Let's begin with two sequences. The target is small ribosomal subunit protein bS6 from Chloroflexota, possibly just one domain of it: MVSTNTQIRKYEIVFISNPEITDQEIEELVKIVSKEINDLSGTIIKTDIWGLKKLSYPIKKFREGNYVLIEFDILPSSISQLNKTVESNETIIRSLITKIS
The binder is a 76-residue miniprotein, and this is the starting design: DEEEFEIIFNIKNAKTAEEFLDLAVKIAKRIVKISPSLSKKVNKALKRLEKKLKKGDPKEYRIYFIDFVLFILYKQ

Folding the sequences together gives this model.
Amino acid sequence: MVSTNTQIRKYEIVFISNPEITDQEIEELVKIVSKEINDLSGTIIKTDIWGLKKLSYPIKKFREGNYVLIEFDILPSSISQLNKTVESNETIIRSLITKIS
Amino acid sequence: DEEEFEIIFNIKNAKTAEEFLDLAVKIAKRIVKISPSLSKKVNKALKRLEKKLKKGDPKEYRIYFIDFVLFILYKQ
Repeated sequence: MVSTNTQIRKYEIVFISNPEITDQEIEELVKIVSKEINDLSGTIIKTDIWGLKKLSYPIKKFREGNYVLIEFDILPSSISQLNKTVESNETIIRSLITKIS
Repeated sequence: DEEEFEIIFNIKNAKTAEEFLDLAVKIAKRIVKISPSLSKKVNKALKRLEKKLKKGDPKEYRIYFIDFVLFILYKQ
């Protein structure tokens, strides 16, 4: 079903999650997002867990958040579904998917 | 928003405070042109980013910039 990779593009997702989650829960979030990327026939290039950081701008009641950055290859047509999956996760406060190349 | 994403995507090559601030100013101008009512919010956010870039840890510049983008793009 997945087409060839002749049109794949490089992307990065950054997501900020609830500051109260544990390191294990952060790793589970990484697995959930990475699995969705893989299920959409994408390929994980790099994962950076930045951990707990102060937010430059408060988000609702949060002044801190756990940052994860994942660089990956995927077809542009799959970005909408990936974003939907990430936005549906209650532990993720904010996310941004950007095209790298 | 493909055009906005391409402007933001050049941040992978930005390294200095000046480079990140230049990108932020370009994004700010575009947002205010599209939605002038956001001018006050955007200018305030840009001022805060500038302070972070001057006083913050260079290793965190990219996060400061990401926070800026998320703040001006997300509604409360």

As its name says, bS6 belongs to the small subunit of the ribosome. The site is mostly strand surface: W50, Y67, V14 and I16 give it a greasy, partly aromatic face, and E12, K53, E71 and K99 add charge. Beside it runs a loop, L55, S56 and Y57, and further along is the edge strand from R94 to K99.

The starting binder meets this surface mainly with helix 4. Its I63 sits on the target's W50, K53 and Y67, its D67 hydrogen-bonds to the target's S56 and Y67, and its F68 and F71 rest on Y57. Helix 3 supplies R48 and L49 near the same loop.

One caution: every effect on binding I describe comes from a structure prediction model, not from an experiment, and so do the structures. Each step changes one or two residues in the best design so far, which I'll call the parent sequence.

The first step is R48K with F71E, on helices 3 and 4. Comment on this pair: it seems to hurt binding, by the model's prediction, so the parent sequence stays. In the parent, R48 hydrogen-bonds to the backbone of the target's S56, and both R48 and F71 lie against Y57. The model finds no trustworthy placement for the double mutant. Swapping a greasy ring for a negative charge at 71 may be part of it, but the two mutations aren't separated.

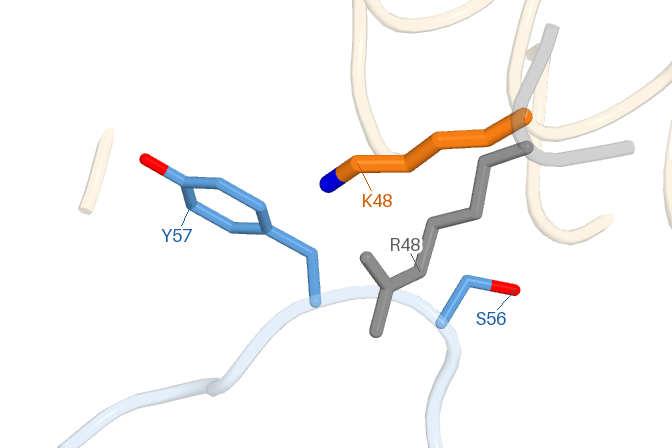
R48K on the binder, near S56 and Y57 of the target, with the old side chain gray, the new one orange and the target's residues blue. The close-ups each come from a single predicted structure, whose polar contacts are dashed; the discussion ignores those that don't recur across predictions.

Next, F71P alone. Our model suggests that F71P strongly hinders recognition of the target, and we keep the parent. F71 rests on the target's Y57, and with proline the predicted complex is no longer reliable. A likely reason is the loss of the aromatic ring that met Y57.

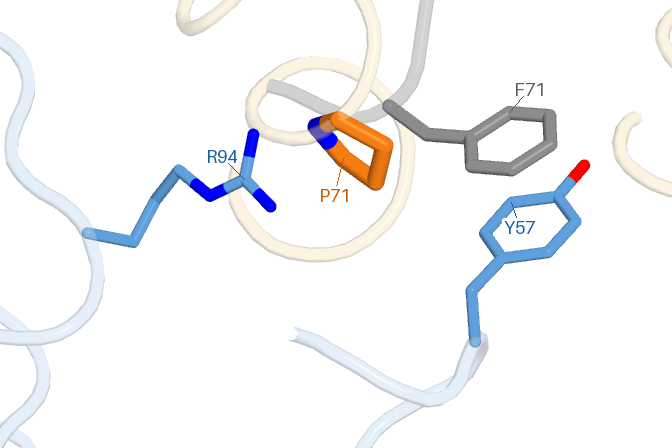
F71P on the binder, with Y57 and R94 of the target.

Now R48E with L49F, neighbors on helix 3. For this pair, predicted binding to the target is steady, so neither is carried forward. E48 gives up the hydrogen bond to the S56 backbone but still touches Y57. F49 keeps its backbone hydrogen bond to Y57, which doesn't depend on the side chain. Elsewhere, the binder's I66 gains W50 and its L70 gains I16, which perhaps offsets the loss.

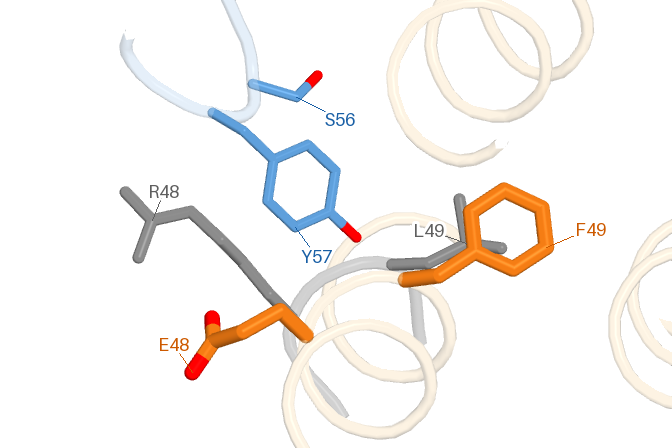
R48E and L49F on the binder, facing S56 and Y57 of the target.

The next step is Y64F with I66M, both on helix 4. Comment on these two: together they seem to hurt binding, in the model's view, and the parent sequence stands. Y64 only grazes the target's S56, while I66 sits on V14. The double mutant gets no dependable pose, so there are no new contacts to read. Both replacements are still hydrophobic, and the old contacts don't explain the drop.

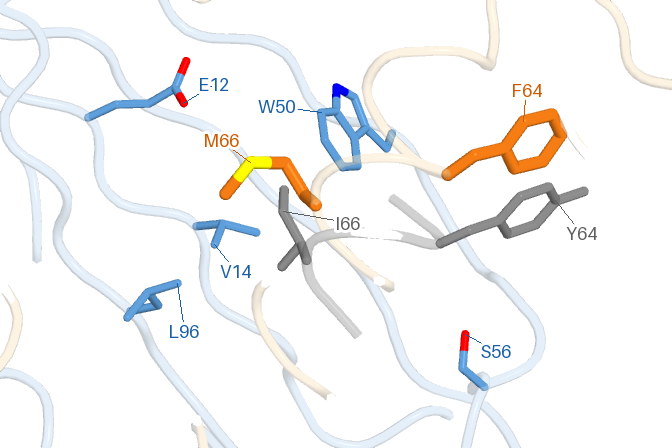
I66M and Y64F on the binder, with E12, V14, W50, S56 and L96 of the target.

Then F9L, in the loop after helix 1, with D67N on helix 4. Our model suggests that the pair hinders recognition of the target, and the parent is unchanged. F9 covers T98, K99 and I100 on the edge strand and just beyond. D67 hydrogen-bonds to the S56 backbone, and to the side chains of S56 and Y67. The double mutant has no pose we can trust. Asparagine is about the size of aspartate but has no charge, so that charge may matter, though F9L could share the blame.

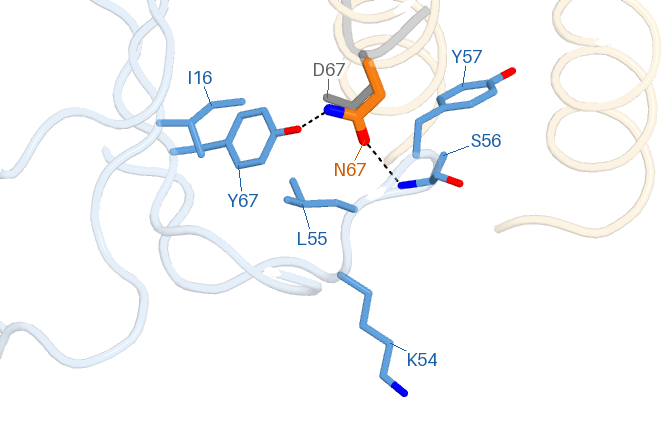
D67N on the binder, among I16, K54, L55, S56, Y57 and Y67 of the target.

The same position comes up again, now alone: D67W. For D67W, predicted binding to the target is much lower, so D67 stays. The small, charged residue that bonds to S56 and Y67 becomes a large, mostly greasy one, and the model can't settle on a placement. Size and lost charge are both plausible causes.

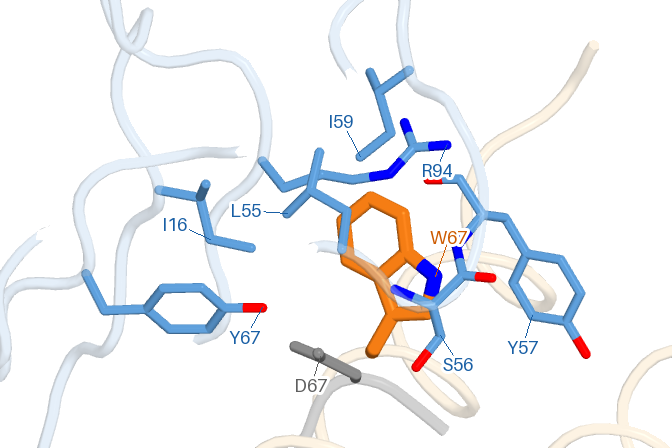
D67W on the binder, with I16, L55, S56, Y57, I59, Y67 and R94 of the target.

Next is E4F on helix 1 with L70M on helix 4. Comment on this pair: it seems to help binding, as predicted, and both mutations enter the parent sequence. Position 4 has no lasting contact with the target before or after. At 70, leucine touches R94 and L96, while methionine keeps those and adds V14, I16 and S95. Its longer side chain probably reaches more of this greasy patch. The contacts point to M70, but E4F came along, so the credit isn't settled.

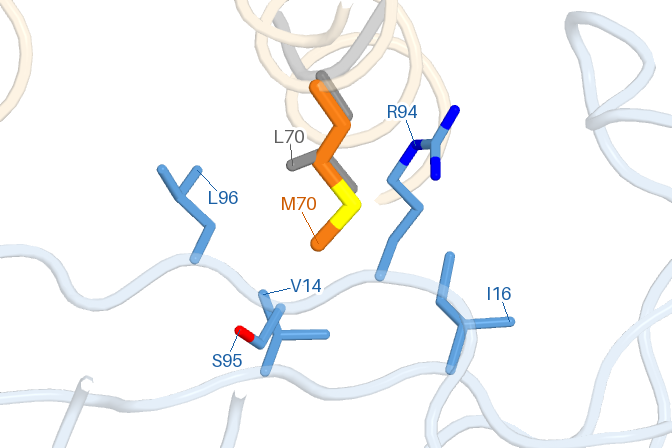
L70M on the binder, surrounded by V14, I16, R94, S95 and L96 of the target.

From this new parent, the next step is V69A with F71E. Our model suggests that the pair badly hinders recognition of the target, so it is dropped. V69 sits on the target's L96 and F71 on Y57. Both greasy contacts are cut back, one by size and one by charge, and no convincing complex comes out. Which mutation does more harm, we can't tell.

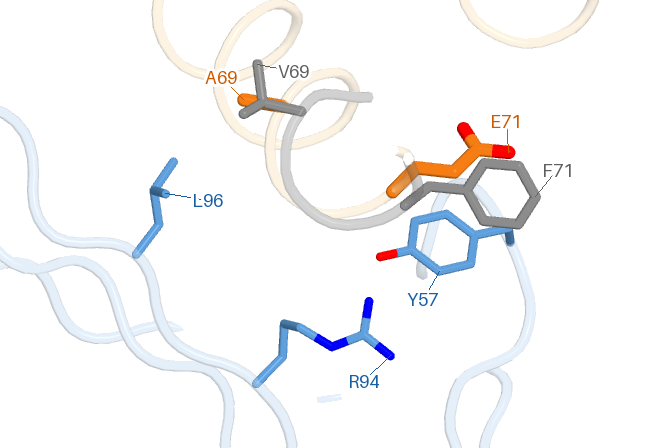
F71E and V69A on the binder, with Y57, R94 and L96 of the target.

Now K12W, in the loop after helix 1, with L49F again. For this pair, predicted binding is steady, and the parent sequence keeps K12 and L49. K12 lies on the target's I100. W12 keeps that and also touches E12 and E71, yet the wider contact brings no predicted gain. Perhaps a neutral ring beside two acids is a poor trade for a lysine. F49 again holds its backbone bond to Y57.

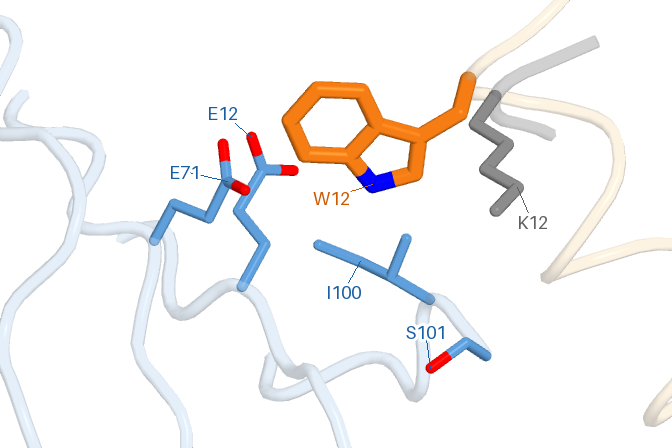
K12W on the binder, near E12, E71, I100 and S101 of the target.

The next step is K12R with F71L. Comment on the two: they seem to hurt binding, according to the model, and the parent is retained. R12 ends up near the target's K46, and two positive charges should repel. L71 still rests on Y57 and even gains a backbone hydrogen bond to it, but the binder's A45 loses its own bond and contact there. The arginine is a reasonable suspect, not a proven one.

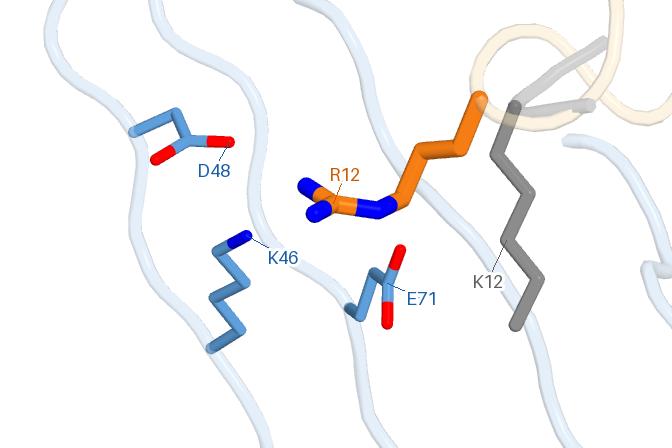
K12R, with the old binder laid onto the new pose, near K46, D48 and E71 of the target.

Then I63Y with D67Y, one turn apart on helix 4. Our model suggests that this pair severely hinders recognition of the target, so neither is kept. I63 lies on W50 and Y67, and D67 bonds to S56 and Y67. With two tyrosines there, the prediction gives no believable pose. Two bulky rings in place of smaller side chains may simply not fit.

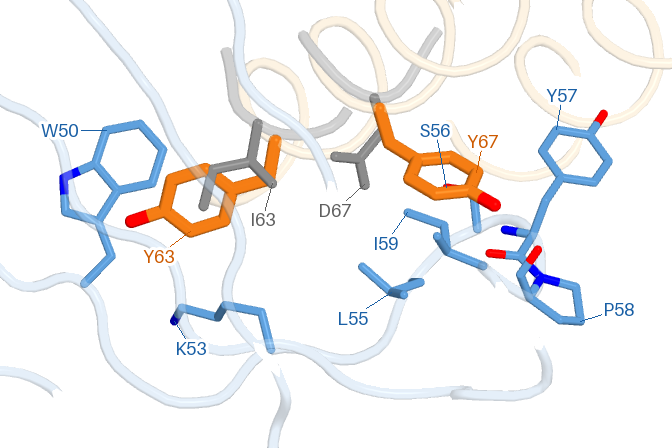
D67Y and I63Y on the binder, with W50, K53, L55, S56, Y57, P58 and I59 of the target.

Next, L73M alone, near the end of helix 4. For L73M, predicted binding to the target is steady, and the parent keeps its leucine. L73 only brushes the target's L96, and M73 has no lasting contact at all. One greasy side chain replaces another where little is at stake.

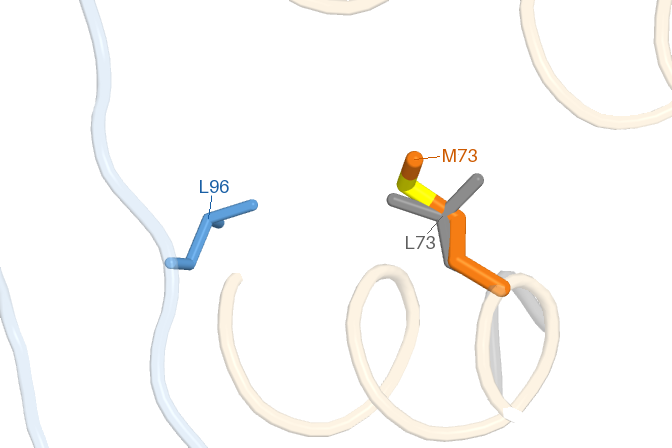
L73M on the binder, beside L96 of the target.

Position 73 returns as L73K, together with I8N in the loop after helix 1. Comment on this pair: it seems to help binding, in the prediction, and both are carried forward. K73 forms a salt bridge with the target's E87 and a hydrogen bond to the S95 backbone. N8 trades contact with T98 for contact with K99. Around them, F4 now reaches L96, while A45 and F68 let go of Y57. Opposite charges at K73 and E87 are the likeliest reason, though I8N isn't tested apart.

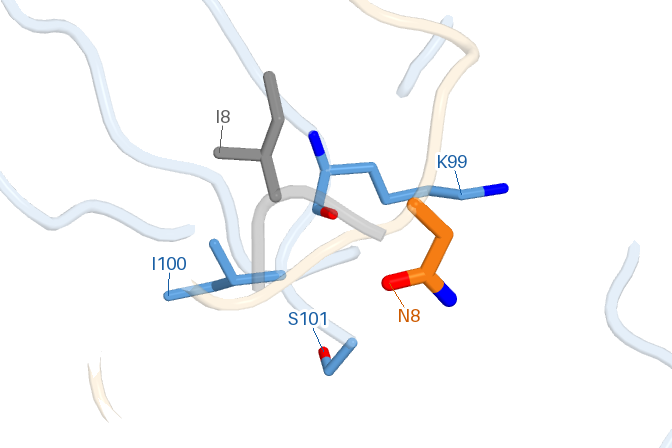
I8N, with the old binder laid onto the new pose, near K99, I100 and S101 of the target.

On the updated parent comes F5V, on helix 1. Our model suggests that F5V does not affect recognition of the target, so F5 remains. The phenylalanine touches I79 and I97, and the smaller valine keeps only I79. That one lost contact seems to cost little.

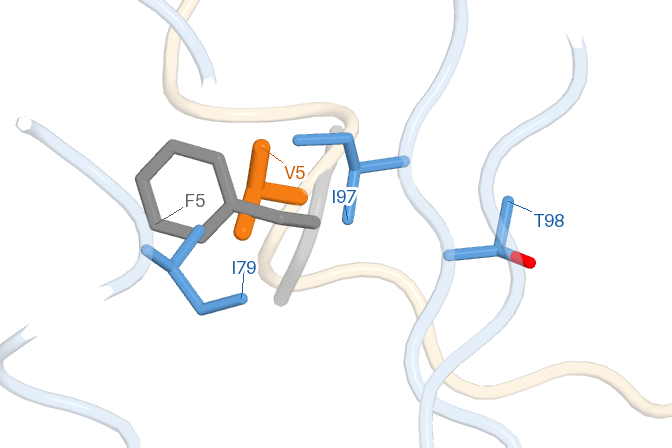
F5V on the binder, with I79, I97 and T98 of the target.

Now D67V with K73T, both on helix 4. For this pair, predicted binding is far lower, and the parent sequence stands. D67 gives up its charge and its bonds to S56 and Y67, and K73 gives up its salt bridge to E87. The model offers no firm complex. Losing two charged side chains that both had partners is a fair explanation, but their shares are unknown.

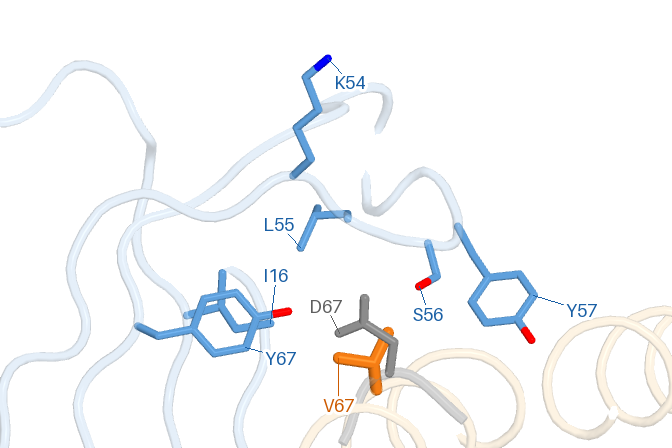
D67V on the binder, among I16, K54, L55, S56, Y57 and Y67 of the target.

Next is F5M with I63W. Comment on the pair: it seems to hurt binding a great deal, the model predicts, and it isn't kept. M5 loses both I79 and I97. W63 holds W50, K53 and Y67 and adds K54, while nearby the binder's D67 no longer rests against S56 and F71 loses its backbone bond to Y57. The larger ring may be crowding its neighbors, though F5M is mixed in.

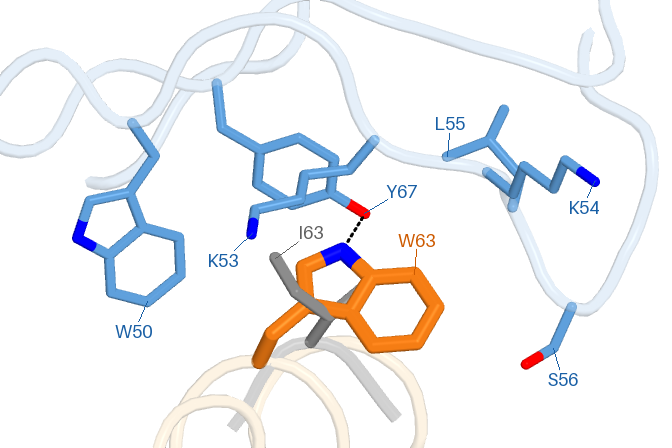
I63W on the binder, with W50, K53, K54, L55, S56 and Y67 of the target.

Then I63V, by itself. Our model suggests that I63V enhances recognition of the target, and it joins the parent sequence. V63 keeps all three contacts, W50, K53 and Y67. Nearby, R48 now also touches S56, and E60 packs on K53. A slightly smaller side chain may let the surroundings settle closer.

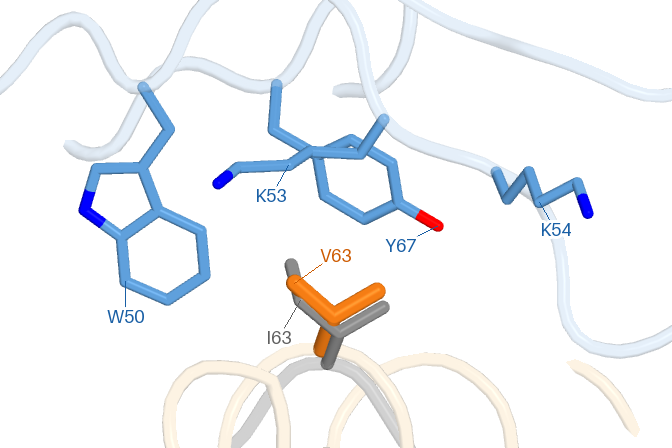
I63V on the binder, over W50, K53, K54 and Y67 of the target.

That is where the run ends, and this parent is the overall best. It carries E4F, I8N, I63V, L70M and L73K, and its predicted binding is far better than the starting design's. Here is the sequence: DEEFFEINFNIKNAKTAEEFLDLAVKIAKRIVKISPSLSKKVNKALKRLEKKLKKGDPKEYRVYFIDFVMFIKYKQ

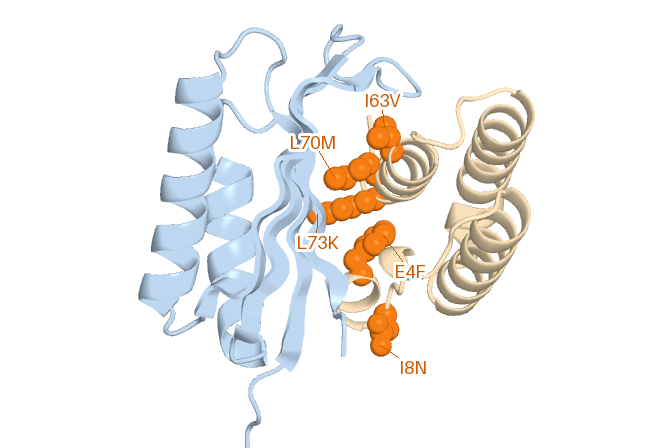
The whole final complex, with the target in pale blue, the binder in pale orange and the side chains that differ from the start as orange spheres.

So what does this target want from a binder? The predictions favor a helix 4 that does most of the work. At 67, keep aspartate, facing the target's S56 and Y67. All four replacements, N, W, V and Y, go with weaker predicted binding, and W does so alone. At 63, a compact greasy side chain suits the W50, K53 and Y67 patch: valine is predicted to beat isoleucine, while tyrosine and tryptophan appear only in failing pairs.

At 70, a long, greasy methionine fits among V14, I16 and L96, with the caveat that it arrived with E4F. At 71, keep the phenylalanine on Y57: proline alone is predicted to do great harm, and glutamate and leucine each sit in pairs that lose. At 73, lysine can pair with E87, a contact that a greasy residue can't make, though its gain came together with I8N.

Other places look more forgiving. Position 49 accepts phenylalanine in two neutral pairs, and F5V alone changes little. Position 48 is unclear, since glutamate sits in a neutral pair and lysine in a losing one. At 12, lysine is a sound default, as it ends up in a salt bridge with the target's E71.

What to avoid, then, is losing the acid at 67, putting big rings at 63, and breaking up the greasy contact with Y57. Those are the model's preferences, and whether the protein really binds is still an open question.